# Side-chain requirements of a minibinder against a universal stress protein

An arginine projects from the N-terminal tail of the target, a universal stress protein from Carnobacteriaceae, beside the exposed edge of its C-terminal strand. The starting design, a 65-residue minibinder, pairs its second strand with that edge and sets a loop and a helix alongside. All structures and effects on binding described here are computed rather than measured.

Target sequence: MRSDYKNILVPVDGSEQAEQSFKTAVEIAKRNNAKLHILYVLDTRNVSLSPEYQPVTTGMTDHVEKQFVQEMVKYATEAGVETQETITNGNPLTLIAEAFPKEYDIDLIIVGATGKGAITRALVGSVSQYVVKHAPCDVLVAR

Starting binder: MERDYVIRVKLGDDEYTIALASRPEDEDDEFYIKDPDEALASGRRLLESAGLYFDDDDIISIKPI

Modelled complex:
């Protein structure tokens, strides 16, 4: 029988699918007495706006992403789950499947099957596929 | 990284995929997944941690890697 999980990674992106997978991750972390690592990756490759509209990139989106992540932290801590949150720029494939598991000894990754928008659907589908194939730990893909 | 098993379960309109990783270096034989019944037990325990319960009719597939 596998031992209980100790460090669970849940990437989030603000979509309803990510919200559902996040709530699943909180319940699993609670039952396993695990630390929940909440990761928001700012994938700047997906920000393409009209010329009169400011790109949603670094400094201009800080407050929105931080408030979103803080609400998720509040939800998890009110459920009695220890959390650590990170908002970072980068490639979500390698951050989720490689860097974070190595740095924080992640033993379970919980991802949604799809994410935001039509363009990100292919990218998020790539995330779940990449994570299943390459992560060094157990993976749950939740709808 | 290598997977011992991938389990797919359908609960209503939702689908869950559980990919169980090989753990040969840090485990004794009791933690190594030897067959599909042990894989199912591990996947069931994981989903039950989230309050998700399935029976045999809900299983789409169990595949070793």
């Amino acid at each position: 029988m596998r031992s209980d999980y100790k460090n669970i990674l849940v990437p989030v992106d603000g979509s309803e699918q990510a919200e559902q997978s996040f709530k699943t991750a909180v319940e699993i972390a609670k039952r396993n007495n695990a630390k929940l690592h909440i990761l928001y990756v700012l994938d700047t490759r997906n920000v393409s706006l009209s010329p009169e509209y400011q790109p949603v990139t670094t400094g201009m989106t800080d407050h929105v992403e931080k408030q979103f992540v803080q609400e998720m932290v509040k939800y998890a801590t009110e459920a009695g789950v220890e959390t650590q949150e990170t908002i970072t720029n980068g490639n979500p494939l390698t951050l989720i499947a490689e860097a974070f598991p190595k740095e924080y000894d992640i033993d379970l990754i919980i991802v949604g099957a799809t994410g935001k928008g039509a363009i990100t659907r292919a990218l998020v589908g790539s995330v779940s596929q990449y994570v299943v194939k390459h992560a060094p730990c157990d993976v749950l893909v939740a709808r | 990284m290598e997977r011992d098993y991938v389990i797919r379960v359908k609960l209503g309109d939702d689908e869950y995929t559980i990919a169980l990783a090989s753990r040969p270096e840090d485990e004794d034989d009791e933690f190594y997944i030897k067959d599909p019944d042990e894989a199912l037990a591990s996947g069931r325990r994981l989903l039950e941690s989230a309050g998700l319960y399935f029976d045999d009719d809900d299983i789409i597939s169990i595949k070793p890697i």

Substitutions always refer to the binder. Each variant is built on, and compared with, the template, meaning the best design so far.

## The target's tail and the binder's helix

F31E+L47E alters a loop phenylalanine lying against target M1, R2 and S3, and a helix leucine resting on target L140. In our computational screen, the pair is predicted to weaken binding greatly. No reliable pose emerges. A charge beside nonpolar L140 is a plausible cause, although the two substitutions cannot be separated.

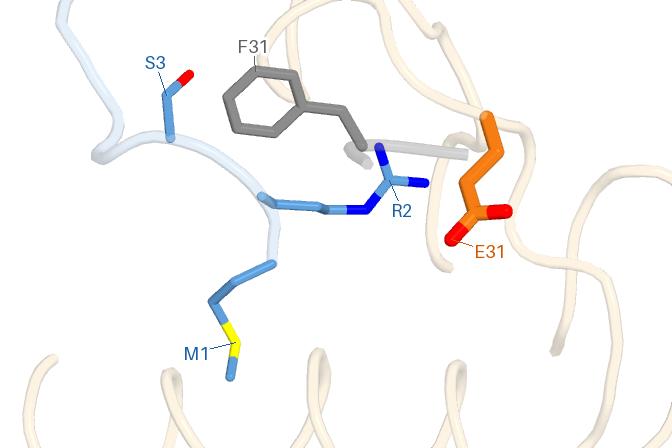
F31E overlaid on the template pose near target M1, R2 and S3, with the old side chain gray, the new one orange and target residues blue. Here and below, any dashes link polar atoms that lie close in one sampled model; the text follows the consensus of the predictions, so the two can differ.

Consider next F31R+L46Y, which replaces the same phenylalanine and a helix leucine nestled among target Y5, I28 and L108. It hurts predicted binding severely. The binder cannot be placed with confidence; tyrosine may be too large for the leucine's niche, and the new arginine may repel target R2.

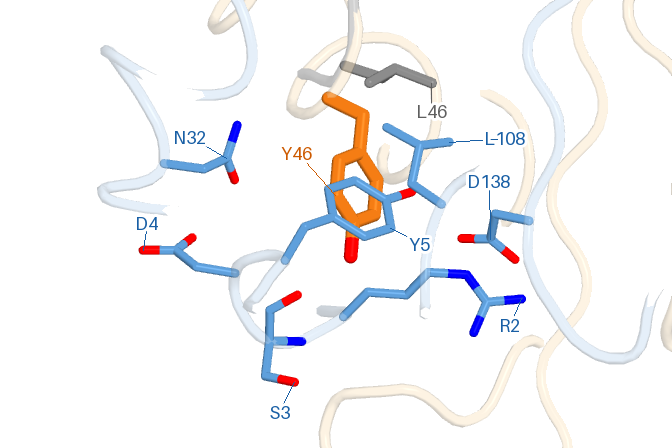
L46Y overlaid on the template pose, with target residues including Y5, N32 and L108.

## Along the paired strands

L20H+E27Y changes a second-strand leucine that grazes target D138 and a loop glutamate with no persistent target contact. According to the prediction, this variant binds worse than the template. Binder H20 packs against target R2, while Y27 stays free of the target. These contacts do not explain the loss.

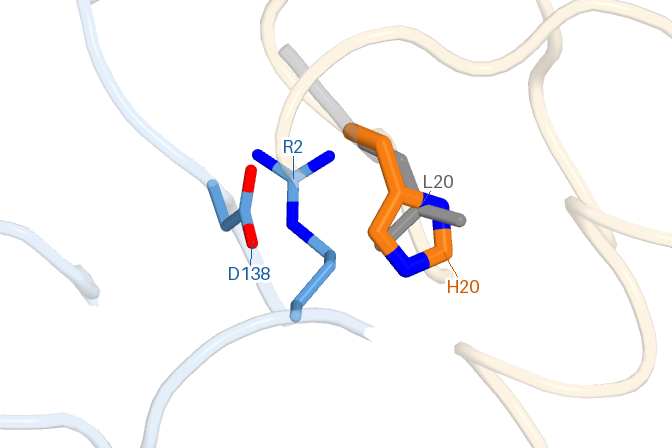
L20H beside target R2 and D138.

In I18L+R45K, the original strand isoleucine brushes target V139 and L140, and the helix arginine hydrogen-bonds to the target R2 backbone and forms a salt bridge with target D4. Set against the template, the variant has inferior computed binding. Binder L18 now rests on L140, and K45 keeps both polar interactions. No contact loss accounts for the result, though leucine's lower preference for strands might contribute.

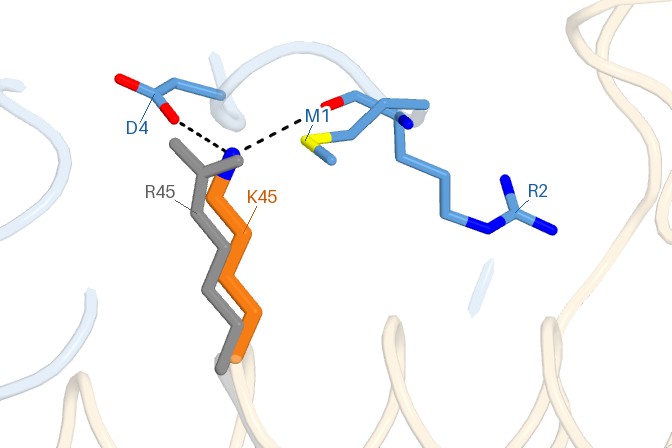
R45K with target M1, R2 and D4.

A19L+L20Q replaces a strand alanine, whose backbone pairs with target V139, and the adjacent leucine at the fringe of target D138. The variant is expected to bind far worse. Binder L19 retains the pairing and adds packing against target V132 and V139, and Q20 meets D138. Added contact thus need not help; the bulkier residue 19 may strain the fit between the strands.

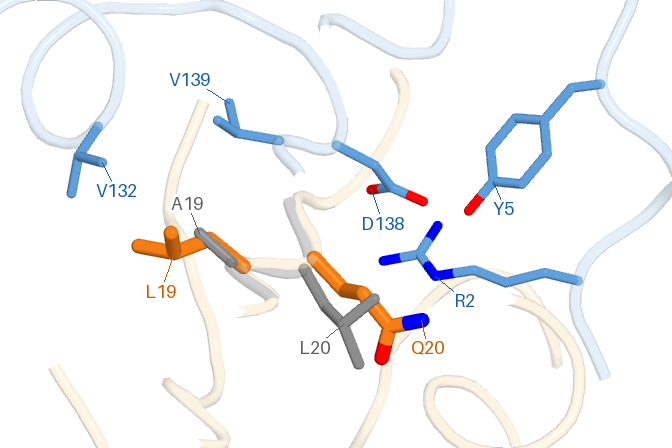
A19L+L20Q with target residues including V132, D138 and V139.

A19G+L46F removes the methyl group from the alanine paired with target V139 and enlarges the leucine facing target Y5, I28 and L108. With these substitutions, the modelled binder appears to bind much less tightly. No dependable pose is obtained. Glycine may loosen the strand, and phenylalanine, like tyrosine, may crowd the space around binder position 46.

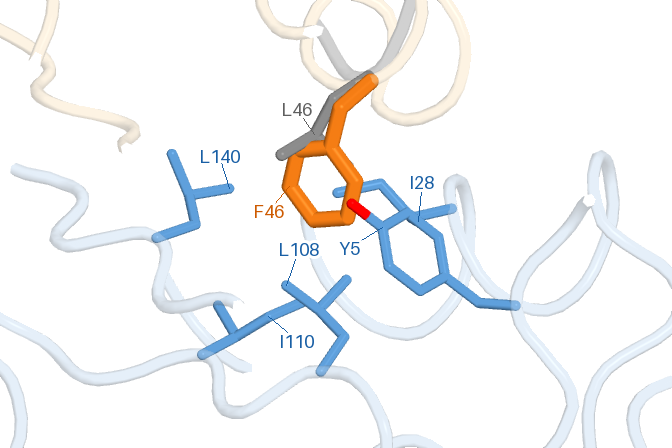
L46F overlaid on the template pose among target Y5, I28, L108, I110 and L140.

## The binder's loops and second strand

F31Y+E48A adds a hydroxyl to the ring lying on the target's tail and shortens a helix glutamate that skims target R31. In our screen, the pair is predicted to strengthen binding, and it becomes the template. Binder Y31 makes no lasting target contact, and A48 still only skims R31, so the contacts leave the gain unexplained. Alanine may stabilize the helix, but neither substitution is tested alone.

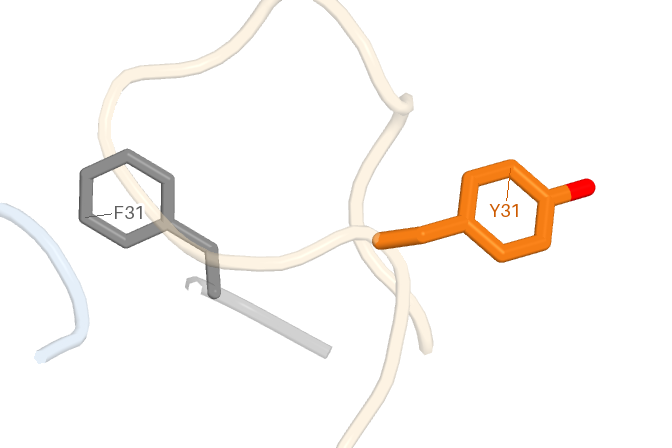
F31Y, with the earlier binder overlaid on the new pose and no target residue near enough to draw.

Turn now to E15Q+Y16A, in the second strand. Binder E15 engages target R143 through backbone pairing, packing and a salt bridge, while Y16 covers target L140 and A142. The change hurts predicted binding. Q15 only grazes target V141, and A16 only L140 and V141. Binder D14 takes over the salt bridge and Y31 gains a backbone hydrogen bond with target R2, but these apparently cannot replace the lost pairing and aromatic cover.

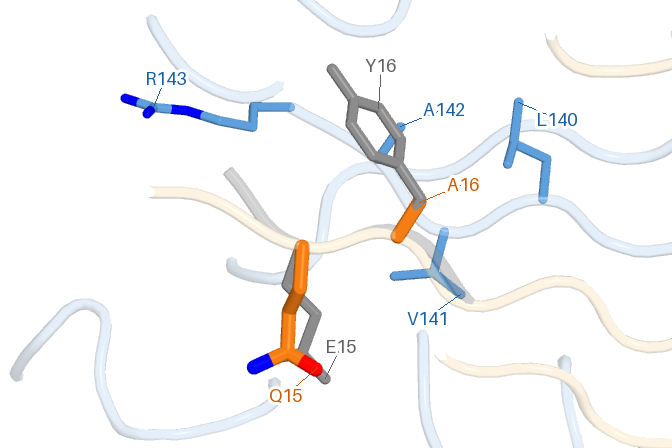
E15Q+Y16A opposite target L140, V141, A142 and R143.

M1F+A19N modifies the binder's first residue, which leans on target P136, and the alanine paired with target V139. The prediction has this variant binding worse than the template. Binder F1 reaches target A135 as well as P136, and Y31 contacts target R2. Binder N19 keeps the pairing, packs against target V132 and V139, and adds a hydrogen bond to the V139 backbone. As with leucine, size at position 19 may be the difficulty.

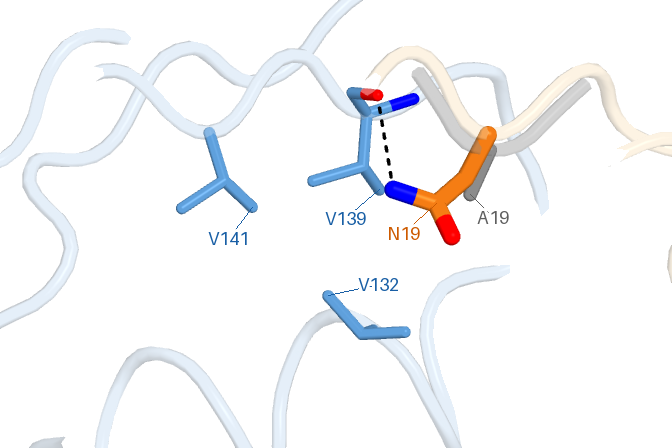
A19N with target V132, V139 and V141.

L20I+I33D exchanges the strand leucine bordering target D138 and a loop isoleucine packed against target R2. Compared with the template, its computed binding is inferior. Binder I20 remains marginal, and D33 has no stable target contact. Binder A21 and R45 also lose their hydrogen bonds to R2, and R45 its salt bridge to target D4, suggesting that I33 helps position the tail for its neighbors.

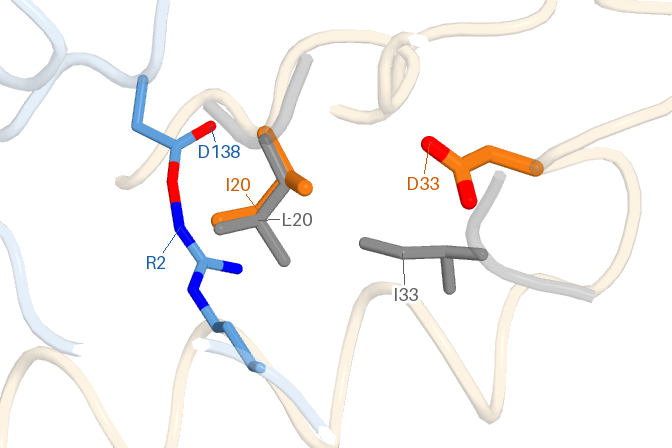
L20I+I33D near target R2 and D138.

## The target's helix ends and adjoining loop

D4R+S22Q changes a first-strand aspartate and a loop serine, neither in steady contact with the target. The variant is expected to bind better and becomes the template, retaining F31Y+E48A. Binder R4 hydrogen-bonds to the backbone of target V132, A135 and C137, whereas Q22 remains unengaged. Elsewhere, binder A19 gains packing with target V132, Y31 with target R2, and binder R23 bonds to the target P136 backbone, while L46 leaves target L108. Arginine suits the free carbonyls at a helix end, making R4 the likelier contributor, though it is not isolated.

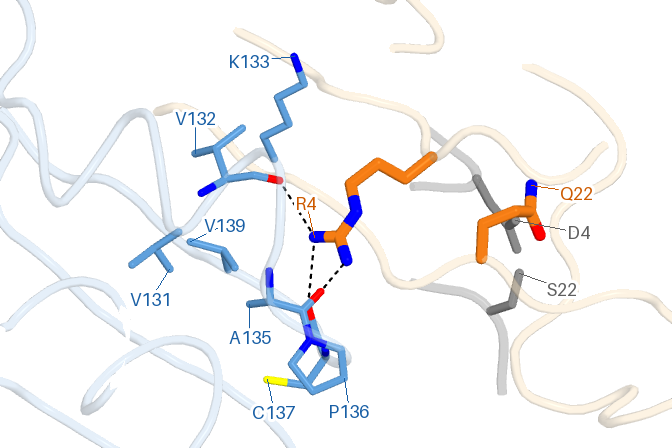
D4R+S22Q with target residues including V132, A135 and C137.

In A19L+I65Q, the original alanine touches target V132 and pairs with V139, and the terminal third-strand isoleucine brushes target V132 and K133. With this pair, the binder appears in the model to bind less tightly. Binder L19 packs against V132 and V139, and Q65 bonds to the V132 backbone. However, binder R4 loses its own bond to V132, and E30 loses contacts with target R2 and S3. The larger residue 19 may shift the binder slightly.

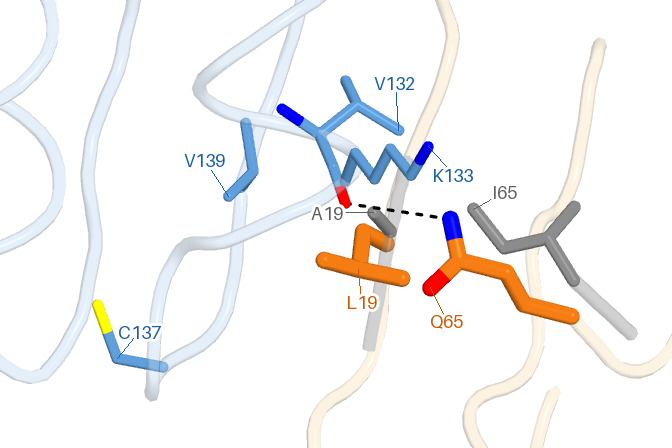
A19L+I65Q with target V132, K133, C137 and V139.

A19L+S49Y combines the same strand substitution with one at a helix serine that lightly touches target E27, I28, R31 and N32. Our screen predicts much weaker binding. Binder L19 behaves as before. Y49 packs against target Y5, I28 and N32 and forms hydrogen bonds with target D4 and R31. Meanwhile, binder R23 loses its bond to target P136, and E30 again loses tail contacts, so accommodating the ring may disturb distant parts of the interface.

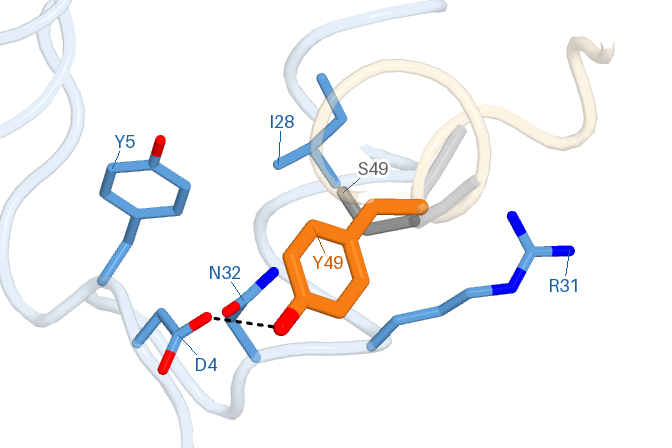
S49Y among target D4, Y5, I28, R31 and N32.

Take I18M+S49Y, which alters that serine together with the strand isoleucine skirting target V139 and L140. It hurts predicted binding greatly. Binder M18 remains peripheral, Y49 makes the same contacts, and the R23 and E30 losses recur. Their recurrence without A19L points to the tyrosine as a likely cause.

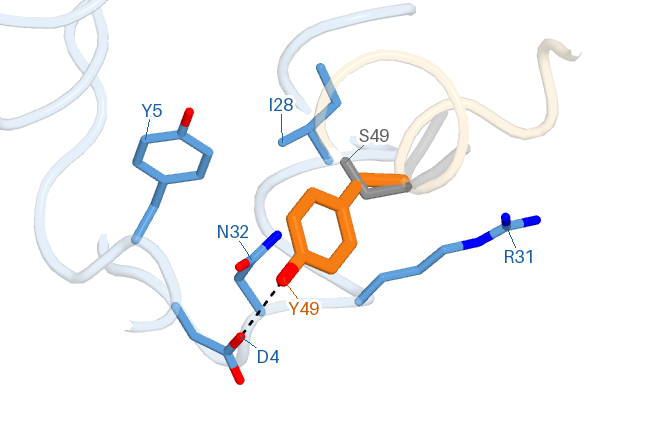
S49Y in the I18M+S49Y variant, with target D4, Y5, I28, R31 and N32.

R4N+Y31F replaces the arginine bonded to target V132, A135 and C137 and the tyrosine resting on target R2. According to the prediction, it binds far worse than the template. Neither new residue holds a target contact, and binder A19, R23 and E30 lose interactions with target V132, P136 and R2, respectively. Asparagine is probably too short to reach the carbonyls, although the reversion at position 31 may share responsibility.

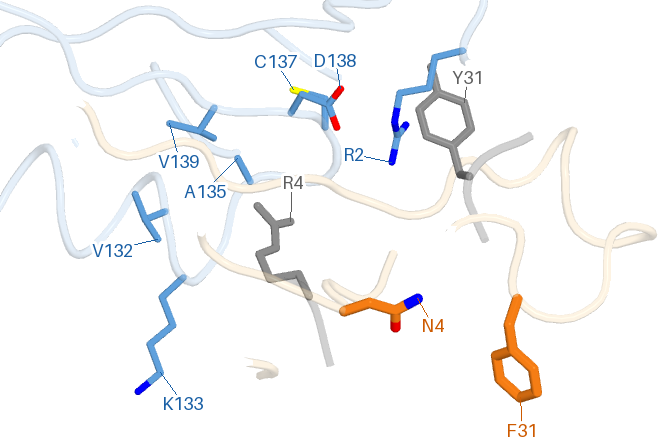
R4N+Y31F with target residues including R2, V132, A135 and C137.

A21I+I65Q changes a loop alanine, which touches target C137 and makes backbone hydrogen bonds to target R2 and D138, and the terminal isoleucine near target V132 and K133. Set against the template, its computed binding is about the same. Binder I21 keeps those interactions and adds target P136, while Q65 has no consistent contact. Binder R4 and L46 gain some packing, but I33, L46 and A48 lose contacts with target R2, L140 and R31, respectively. The changes may offset one another, and the template is kept.

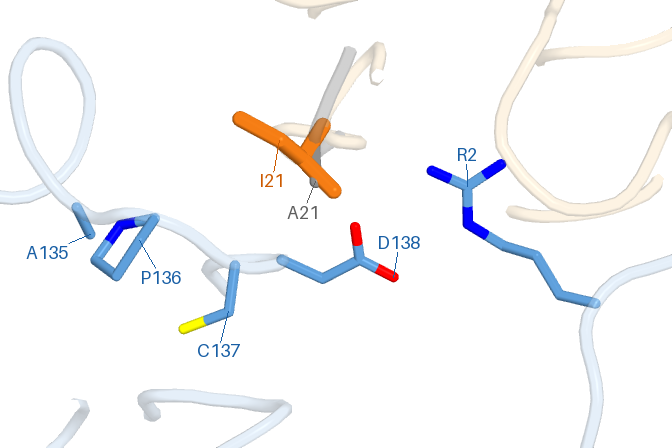
A21I with target R2, A135, P136, C137 and D138.

## The interface as a whole

The best design carries D4R+S22Q+F31Y+E48A. Its interface is modelled with confidence, and it is predicted to bind far better than the starting design.

Final binder: MERRYVIRVKLGDDEYTIALAQRPEDEDDEYYIKDPDEALASGRRLLASAGLYFDDDDIISIKPI

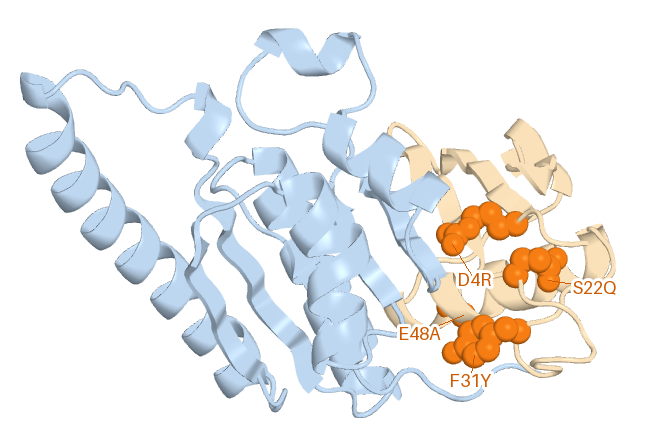
The final complex, with the target pale blue, the binder pale orange and side chains that differ from the start as orange spheres.

The predictions favor a binder strand whose positions 15, 17 and 19 pair with the backbone of target R143, V141 and V139. Because substitutions come in pairs, individual side-chain preferences are inferences. On this strand, they point to glutamate at 15 for target R143, an aromatic residue at 16 over target L140 and A142, and alanine at 19. Nearby, binder position 4 appears to need a long hydrogen-bond donor, arginine, to reach the backbone of target V132, A135 and C137.

The target's tail is held by binder A21, E30, Y31, I33 and R45, with a nonpolar residue favored at 33 and arginine at 45 bridging to target D4. On the binder helix, leucines 46 and 47 cover target L140, and A50 meets target I28. The predictions disfavor aromatic rings at binder positions 46 and 49, charges at 31, 33 and 47, and either glycine or larger residues at 19, even when the extra bulk adds local contacts.